The target is prephenate dehydrogenase from Pseudomonadota, possibly just one domain of it.

Target sequence: MHDSVIDRLNDTLKELYHQAIDADKKLAALRAKGQAKFSAVLREDSDFITHADHFMPYVAELAEELELLSSSSEAEYQALLTRMVHKIQLLATTLGQFMRLD

Starting binder: MSRSDLSPAERREIRALIAELRRLLSQRELDIEAAVSVVRRIAAIYPDPNEVFMYLMDAAERAGGGDSFKKAYRVLAAFRRSRRRAALARRNQ

Predicted starting complex, target first:
Amino acid sequence: MHDSVIDRLNDTLKELYHQAIDADKKLAALRAKGQAKFSAVLREDSDFITHADHFMPYVAELAEELELLSSSSEAEYQALLTRMVHKIQLLATTLGQFMRLD
Amino acid sequence: MSRSDLSPAERREIRALIAELRRLLSQRELDIEAAVSVVRRIAAIYPDPNEVFMYLMDAAERAGGGDSFKKAYRVLAAFRRSRRRAALARRNQ
Repeated sequence: MHDSVIDRLNDTLKELYHQAIDADKKLAALRAKGQAKFSAVLREDSDFITHADHFMPYVAELAEELELLSSSSEAEYQALLTRMVHKIQLLATTLGQFMRLD
Repeated sequence: MSRSDLSPAERREIRALIAELRRLLSQRELDIEAAVSVVRRIAAIYPDPNEVFMYLMDAAERAGGGDSFKKAYRVLAAFRRSRRRAALARRNQ
């Protein structure tokens, strides 16, 4: 029904998963040196239900949402997709900004 | 809480469970109840939710094929739904 969009989102999530592995390693190293003290990597007013001090839990939320999207009704699909794309964009931007920090 | 806290027996069990998960994700038809059962057993030994997700995703990547990640997402969703129901039931008693 919307298989090509779902496949593209799946590819994006694979990329985010790998990026989150690297980001969480960097974050753990910074915390070991006392150089990262924030309790959440995204603002609480984001569309994410997750509030975590590292990136992987946010990828897991998106993975769960991809399953919801793939099983959604036609009435629900567009709203779920729009929200999911905004969340992906936020997470990807935040990961990119974080990985550029030294 | 870390991997260094696991006994040799627990490490062997985790390795066997990950191998079983990889096998289930490789099958043409996903036996979702079996896969959720394996994930639940991993979570019982190694309860950090990030490690459970990472093991599931690693198993999906090693299983190969374009559908393995979609199957892993279905397993994840089912596992998390089950955990939310259990937590809610405990609070409502």

All the structures and outcomes described here are computed, and none comes from an experiment.

The first variant mutates the binder with M57F and A77G. In binder helix 3, M57 rests against target Y17, while A77 in helix 4 meets target E67. Predicted binding is far weaker, and the binder has no reliable placement. Phenylalanine may be too bulky beside Y17, and glycine tends to loosen helices. The starting sequence remains the working design.

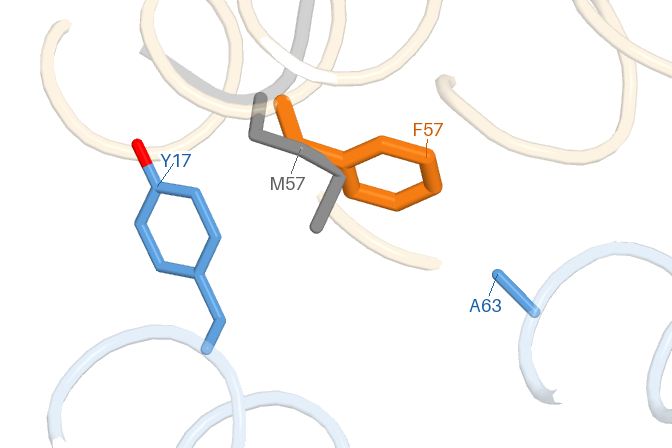
M57F near target Y17 and A63, with old side chains gray, new ones orange and target residues blue. Each close-up shows one of several predicted models, with close polar atoms joined by dashes; the discussion ignores those that don't recur across predictions.

Next come N50T and F53L, both in helix 3. N50 hydrogen-bonds to target H54 and touches P57, while F53 sits among target M56, V59, A60 and A63. The variant ranks much worse, with no dependable binding mode. Leucine may not fill that hydrophobic patch as the ring does, though threonine could also be responsible.

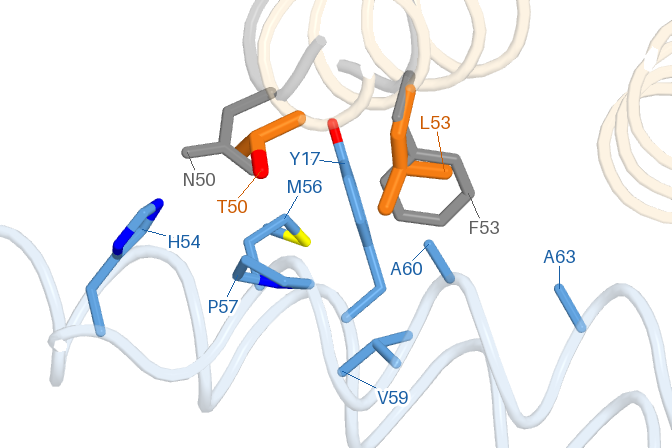
F53L and N50T with target H54, M56, P57, V59, A60 and A63.

E61L replaces a helix 3 hydrogen-bond partner of target H18, and L76I changes a helix 4 residue that only grazes target A60, A63 and E64. The modelled interface deteriorates sharply and its geometry becomes uncertain. Leucine cannot make that hydrogen bond, which may be part of the cost.

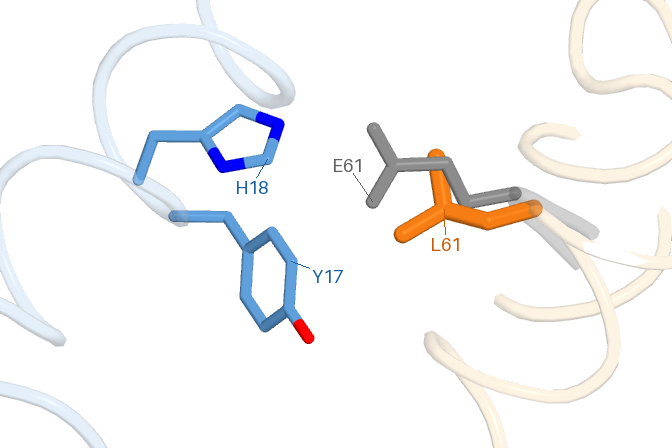
E61L overlaid on the working design's pose, near target Y17 and H18.

F53L returns with M57H, changing the residues against the target's M56 patch and Y17. The pair is predicted to weaken binding greatly, leaving no trustworthy pose. Loss of the phenyl ring is again a suspect, as is a polar ring beside Y17.

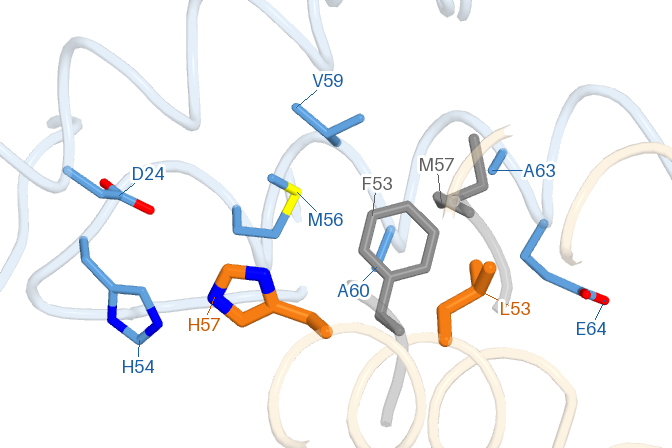
F53L and M57H with target residues including M56, V59, A60 and A63.

F53Q alters the same hydrophobic contact, while D58R replaces a helix 3 residue at the fringe of target Y17. This ranks far worse, and the docking is unresolved. A polar amide is probably a poor match for methionine, valine and alanine.

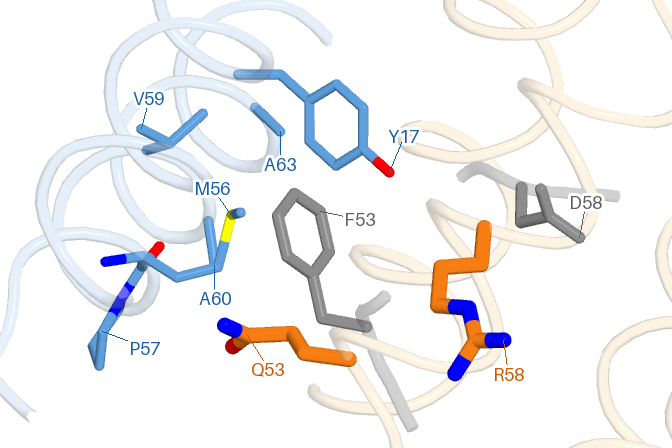
F53Q and D58R with target Y17, M56, V59, A60 and A63.

In helix 4, K70R changes the salt-bridge partner of target D7, and R74M changes a residue lying against target E67. The modelled interaction gets much weaker, with no clear pose. K70R keeps its charge, so losing the positive charge near E67 seems the likelier cause.

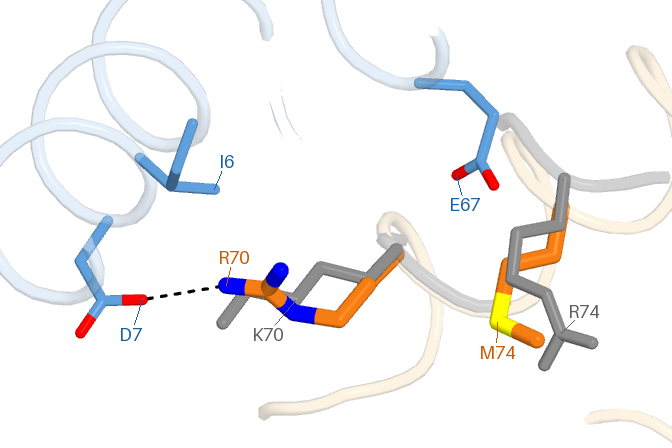
K70R and R74M with target I6, D7 and E67.

F53V comes with A77R, at the contacts with the target's hydrophobic patch and E67. Predicted binding falls steeply, and no convincing complex forms. Valine may be too short for the patch, and arginine may be crowded where alanine fitted.

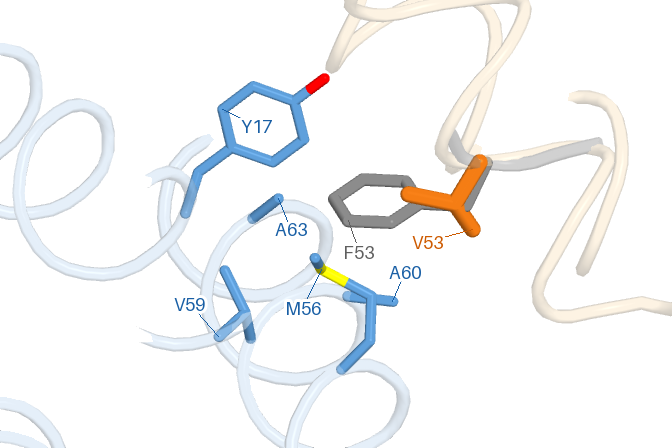
F53V overlaid on the working design's pose, near target M56, V59, A60 and A63.

M54V and M57V replace the helix 3 methionines that touch target M56 and Y17, respectively. The variant ranks far worse and cannot be placed with confidence. Valine branches close to the backbone, which may suit this helix poorly.

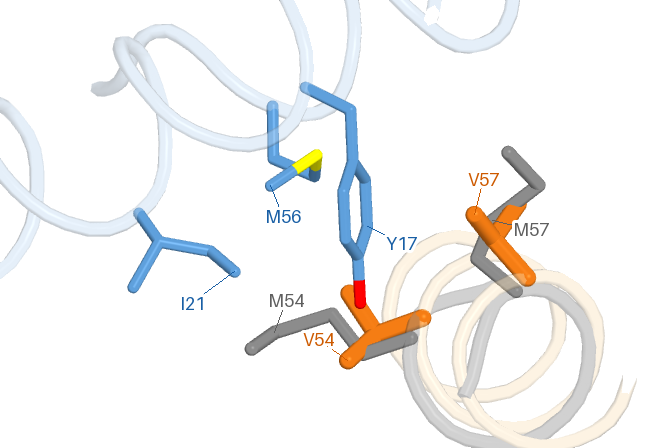
M54V and M57V with target Y17, I21 and M56.

K70Y and R74E replace the basic residues facing target D7 and E67. The modelled interface deteriorates badly, leaving the pose in doubt. Electrostatics is a plausible reason, since tyrosine cannot form the salt bridge and glutamate should repel E67.

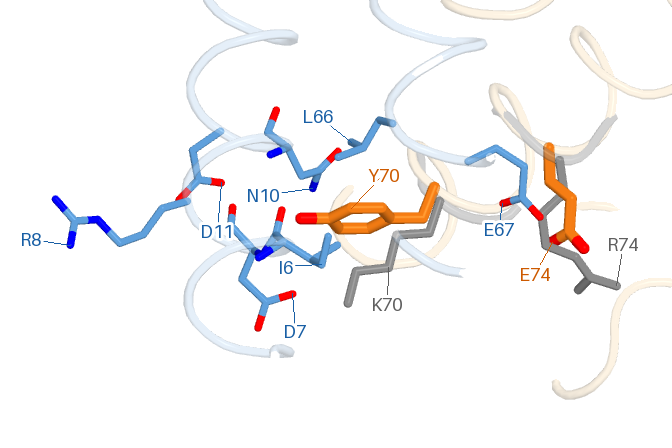
K70Y and R74E overlaid on the working design's pose, near target D7, N10 and E67.

R74K changes the contact with target E67, and L76F changes the residue skimming target A60, A63 and E64. Predicted binding is stronger. K74 still meets E67, and F76 now lies against A60 and E64. Elsewhere, binder E61 adds packing against target H18, while binder N50 loses its hydrogen bond to target H54. The ring plausibly fills space that leucine left open, though neither mutation is tested alone. Both enter the working design.

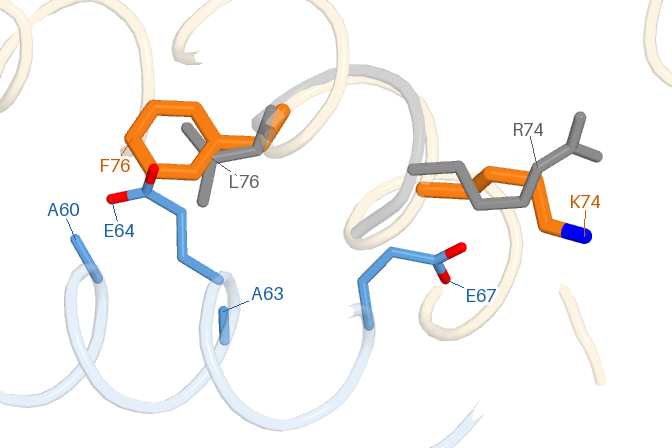
L76F and R74K with target A60, A63, E64 and E67.

F53R alters the contact with the hydrophobic patch, and R84V removes a helix 4 salt bridge to target E64. This ranks far below the working design, with no reliable pose. Burying a charge and losing an ion pair could each be costly.

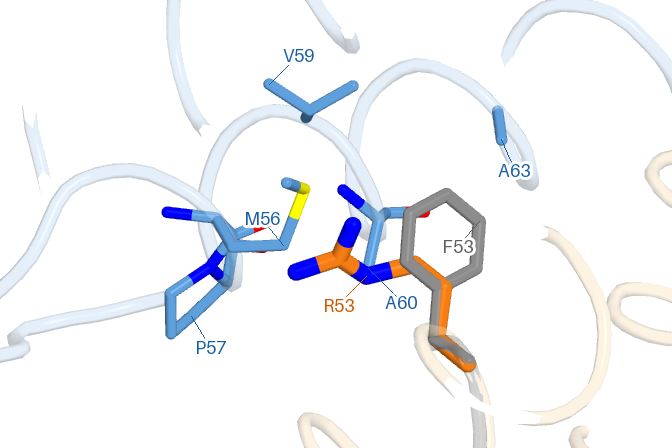
F53R overlaid on the working design's pose, near target M56, V59, A60 and A63.

F53D and M57D put aspartates where the binder touches the same patch and target Y17. Predicted binding is much weaker, and the placement is uncertain. Carboxylates probably lose too much by shedding water against these surfaces.

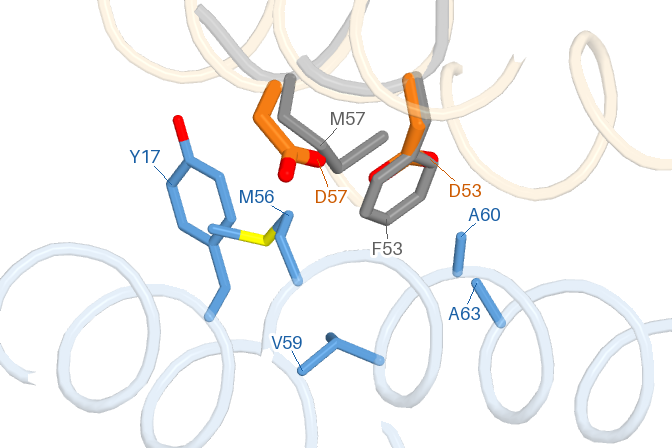
F53D and M57D overlaid on the working design's pose, near target Y17, M56, V59, A60 and A63.

M57L changes the neighbor of target Y17, together with R81K in helix 4, where arginine only brushes target E67. The modelled interaction gets far weaker. L57 still touches Y17, while K81 has no consistent partner. Binder K70 gains packing against target D7, and binder Y73 loses it against target N10. These small shifts do not explain so large a drop.

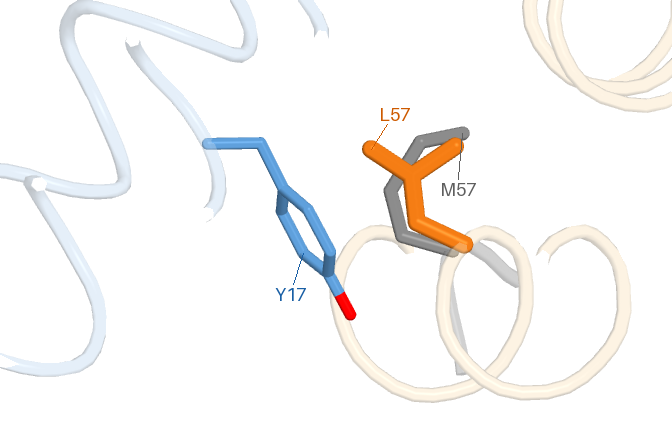
M57L beside target Y17.

In helix 4, F69L and K74A shrink the residues resting on target K14 and E67. The variant ranks much worse. L69 keeps its contact, but A74 hardly reaches E67, and binder E61 no longer packs against target H18. Reduced coverage and the lost charge may both contribute.

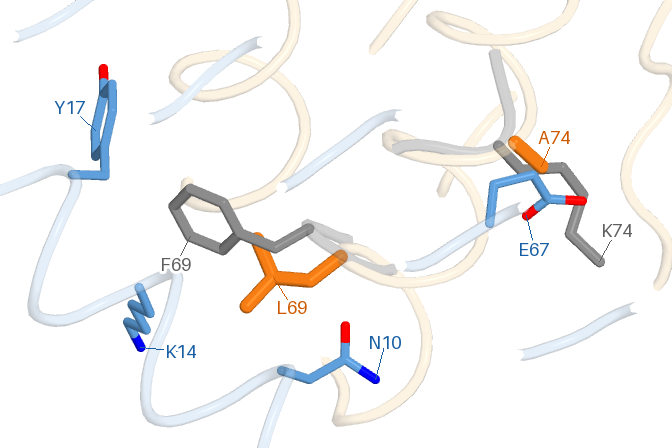
F69L and K74A with target N10, K14, Y17 and E67.

M1H changes a loop residue with no lasting target contact, and N50M changes the neighbor of target P57. Together they are predicted to weaken binding greatly, and no credible pose emerges. Position 50 is the more natural suspect because it is at the interface, but the mechanism is unclear.

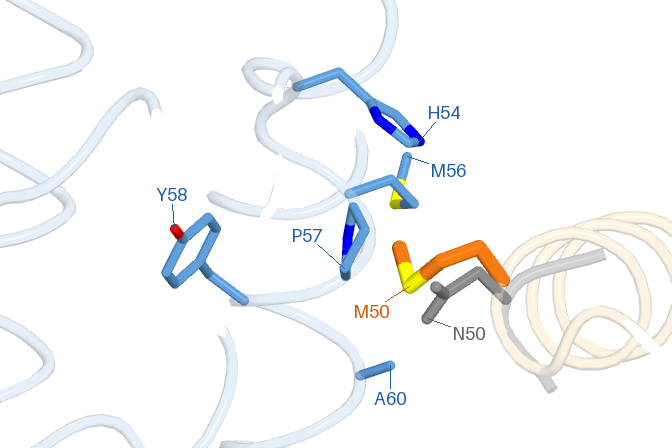
N50M overlaid on the working design's pose, near target H54, M56 and P57.

Y73A replaces a helix 4 ring spanning target N10, L13, A63 and L66, while K74F changes the residue on target E67. Predicted binding is weaker. A73 retains only A63, F74 spreads over target L66, E67 and S70, and binder R81 gains a salt bridge to E67. These gains apparently fail to offset the space left at 73 or the charge lost at 74.

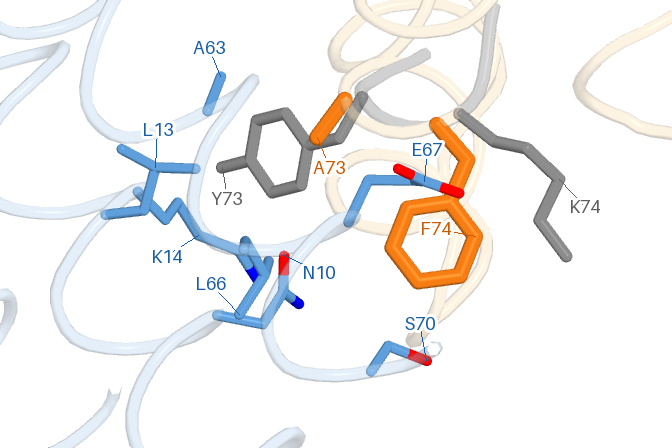
Y73A and K74F with target N10, L13, A63, L66, E67 and S70.

M57A shortens the residue against target Y17, and Y73I replaces the ring spanning target N10, L13, A63 and L66. The modelled interface improves. A57 still meets Y17, and I73 touches L13 and A63. Binder E61 gains a salt bridge to target K14, and binder F69 reaches target L13. Smaller side chains may let the helices settle more snugly, although the credit cannot be divided. The working design takes both mutations.

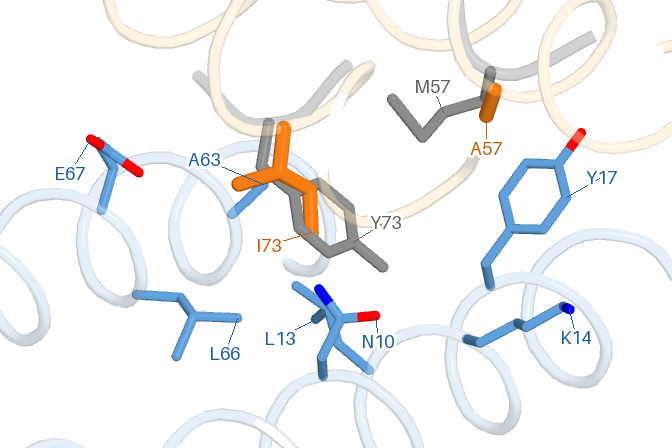
Y73I and M57A with target N10, L13, K14, Y17, A63 and L66.

A57T changes the contact with target Y17, and K74Y replaces a lysine that now only grazes target E67. This ranks far worse. Yet T57 hydrogen-bonds to Y17, Y74 lies against E67, binder E61 reaches Y17, and binder R81 forms a salt bridge with E67. The added contacts do not account for the outcome. Crowding at 57 or the lost charge at 74 might.

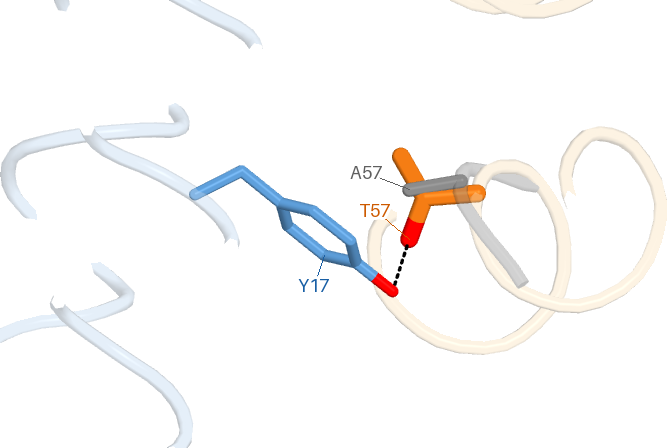
A57T beside target Y17.

E61D shortens the acid that pairs with target K14 and hydrogen-bonds to target H18. It comes with K70R, where lysine touches target D7 and N10 and forms a salt bridge with D7. The modelled interaction gets stronger. D61 keeps its hold on H18, and R70 lies against N10, making a backbone hydrogen bond with it. Binder D58 gains a backbone hydrogen bond with target Y17. Both salt bridges disappear, as does binder I73's contact with target L13, so the new hydrogen bonds may reflect a better overall fit. Both mutations are kept.

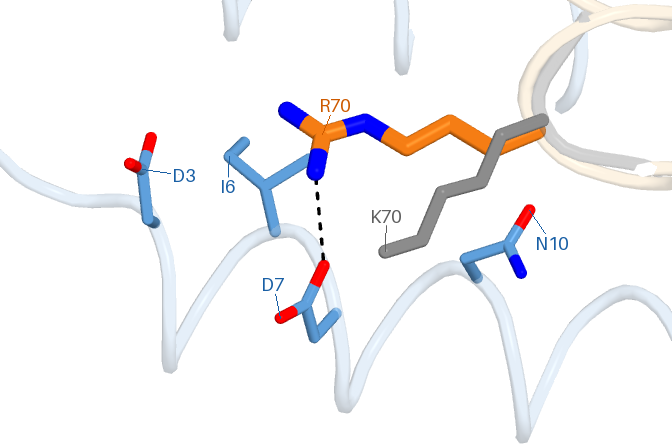
K70R with target D3, I6, D7 and N10.

This is the best design overall. It carries M57A, E61D, K70R, Y73I, R74K and L76F, ranks far better than the start and has a confidently predicted interface.

Final binder: MSRSDLSPAERREIRALIAELRRLLSQRELDIEAAVSVVRRIAAIYPDPNEVFMYLADAADRAGGGDSFRKAIKVFAAFRRSRRRAALARRNQ

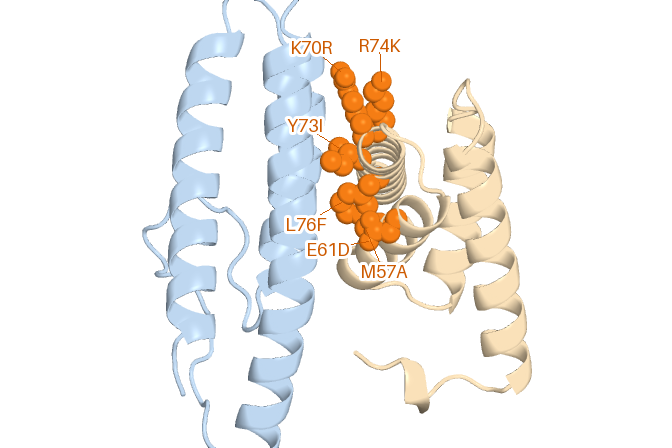
The final complex, with the target pale blue, the binder pale orange and side chains that differ from the start as orange spheres.

For this target, the predictions favor a hydrophobic center presented by binder helices 3 and 4. F53 covers target M56, V59, A60 and A63, and every variant replacing it ranks far worse. Around it, the favored residues are M54 on target M56, F69 on target L13, K14 and Y17, I73 on target A63 and L66, and F76 on target A60 and E64. Alanine suits position 57 beside target Y17 and position 77 beside target E67.

At the edges, the predictions favor N50 by target P57, D58 and D61 hydrogen-bonding to target Y17 and H18, R70 at target N10, and R80 and R84 paired with target E64. Position 74 does best when positive, even though its direct contact fades.

They disfavor smaller or polar residues at 53, bulky or branched replacements at 57, and neutral or acidic residues at 74. Because the mutations come in pairs, each of these preferences is an inference, and extra contacts alone do not guarantee stronger predicted binding.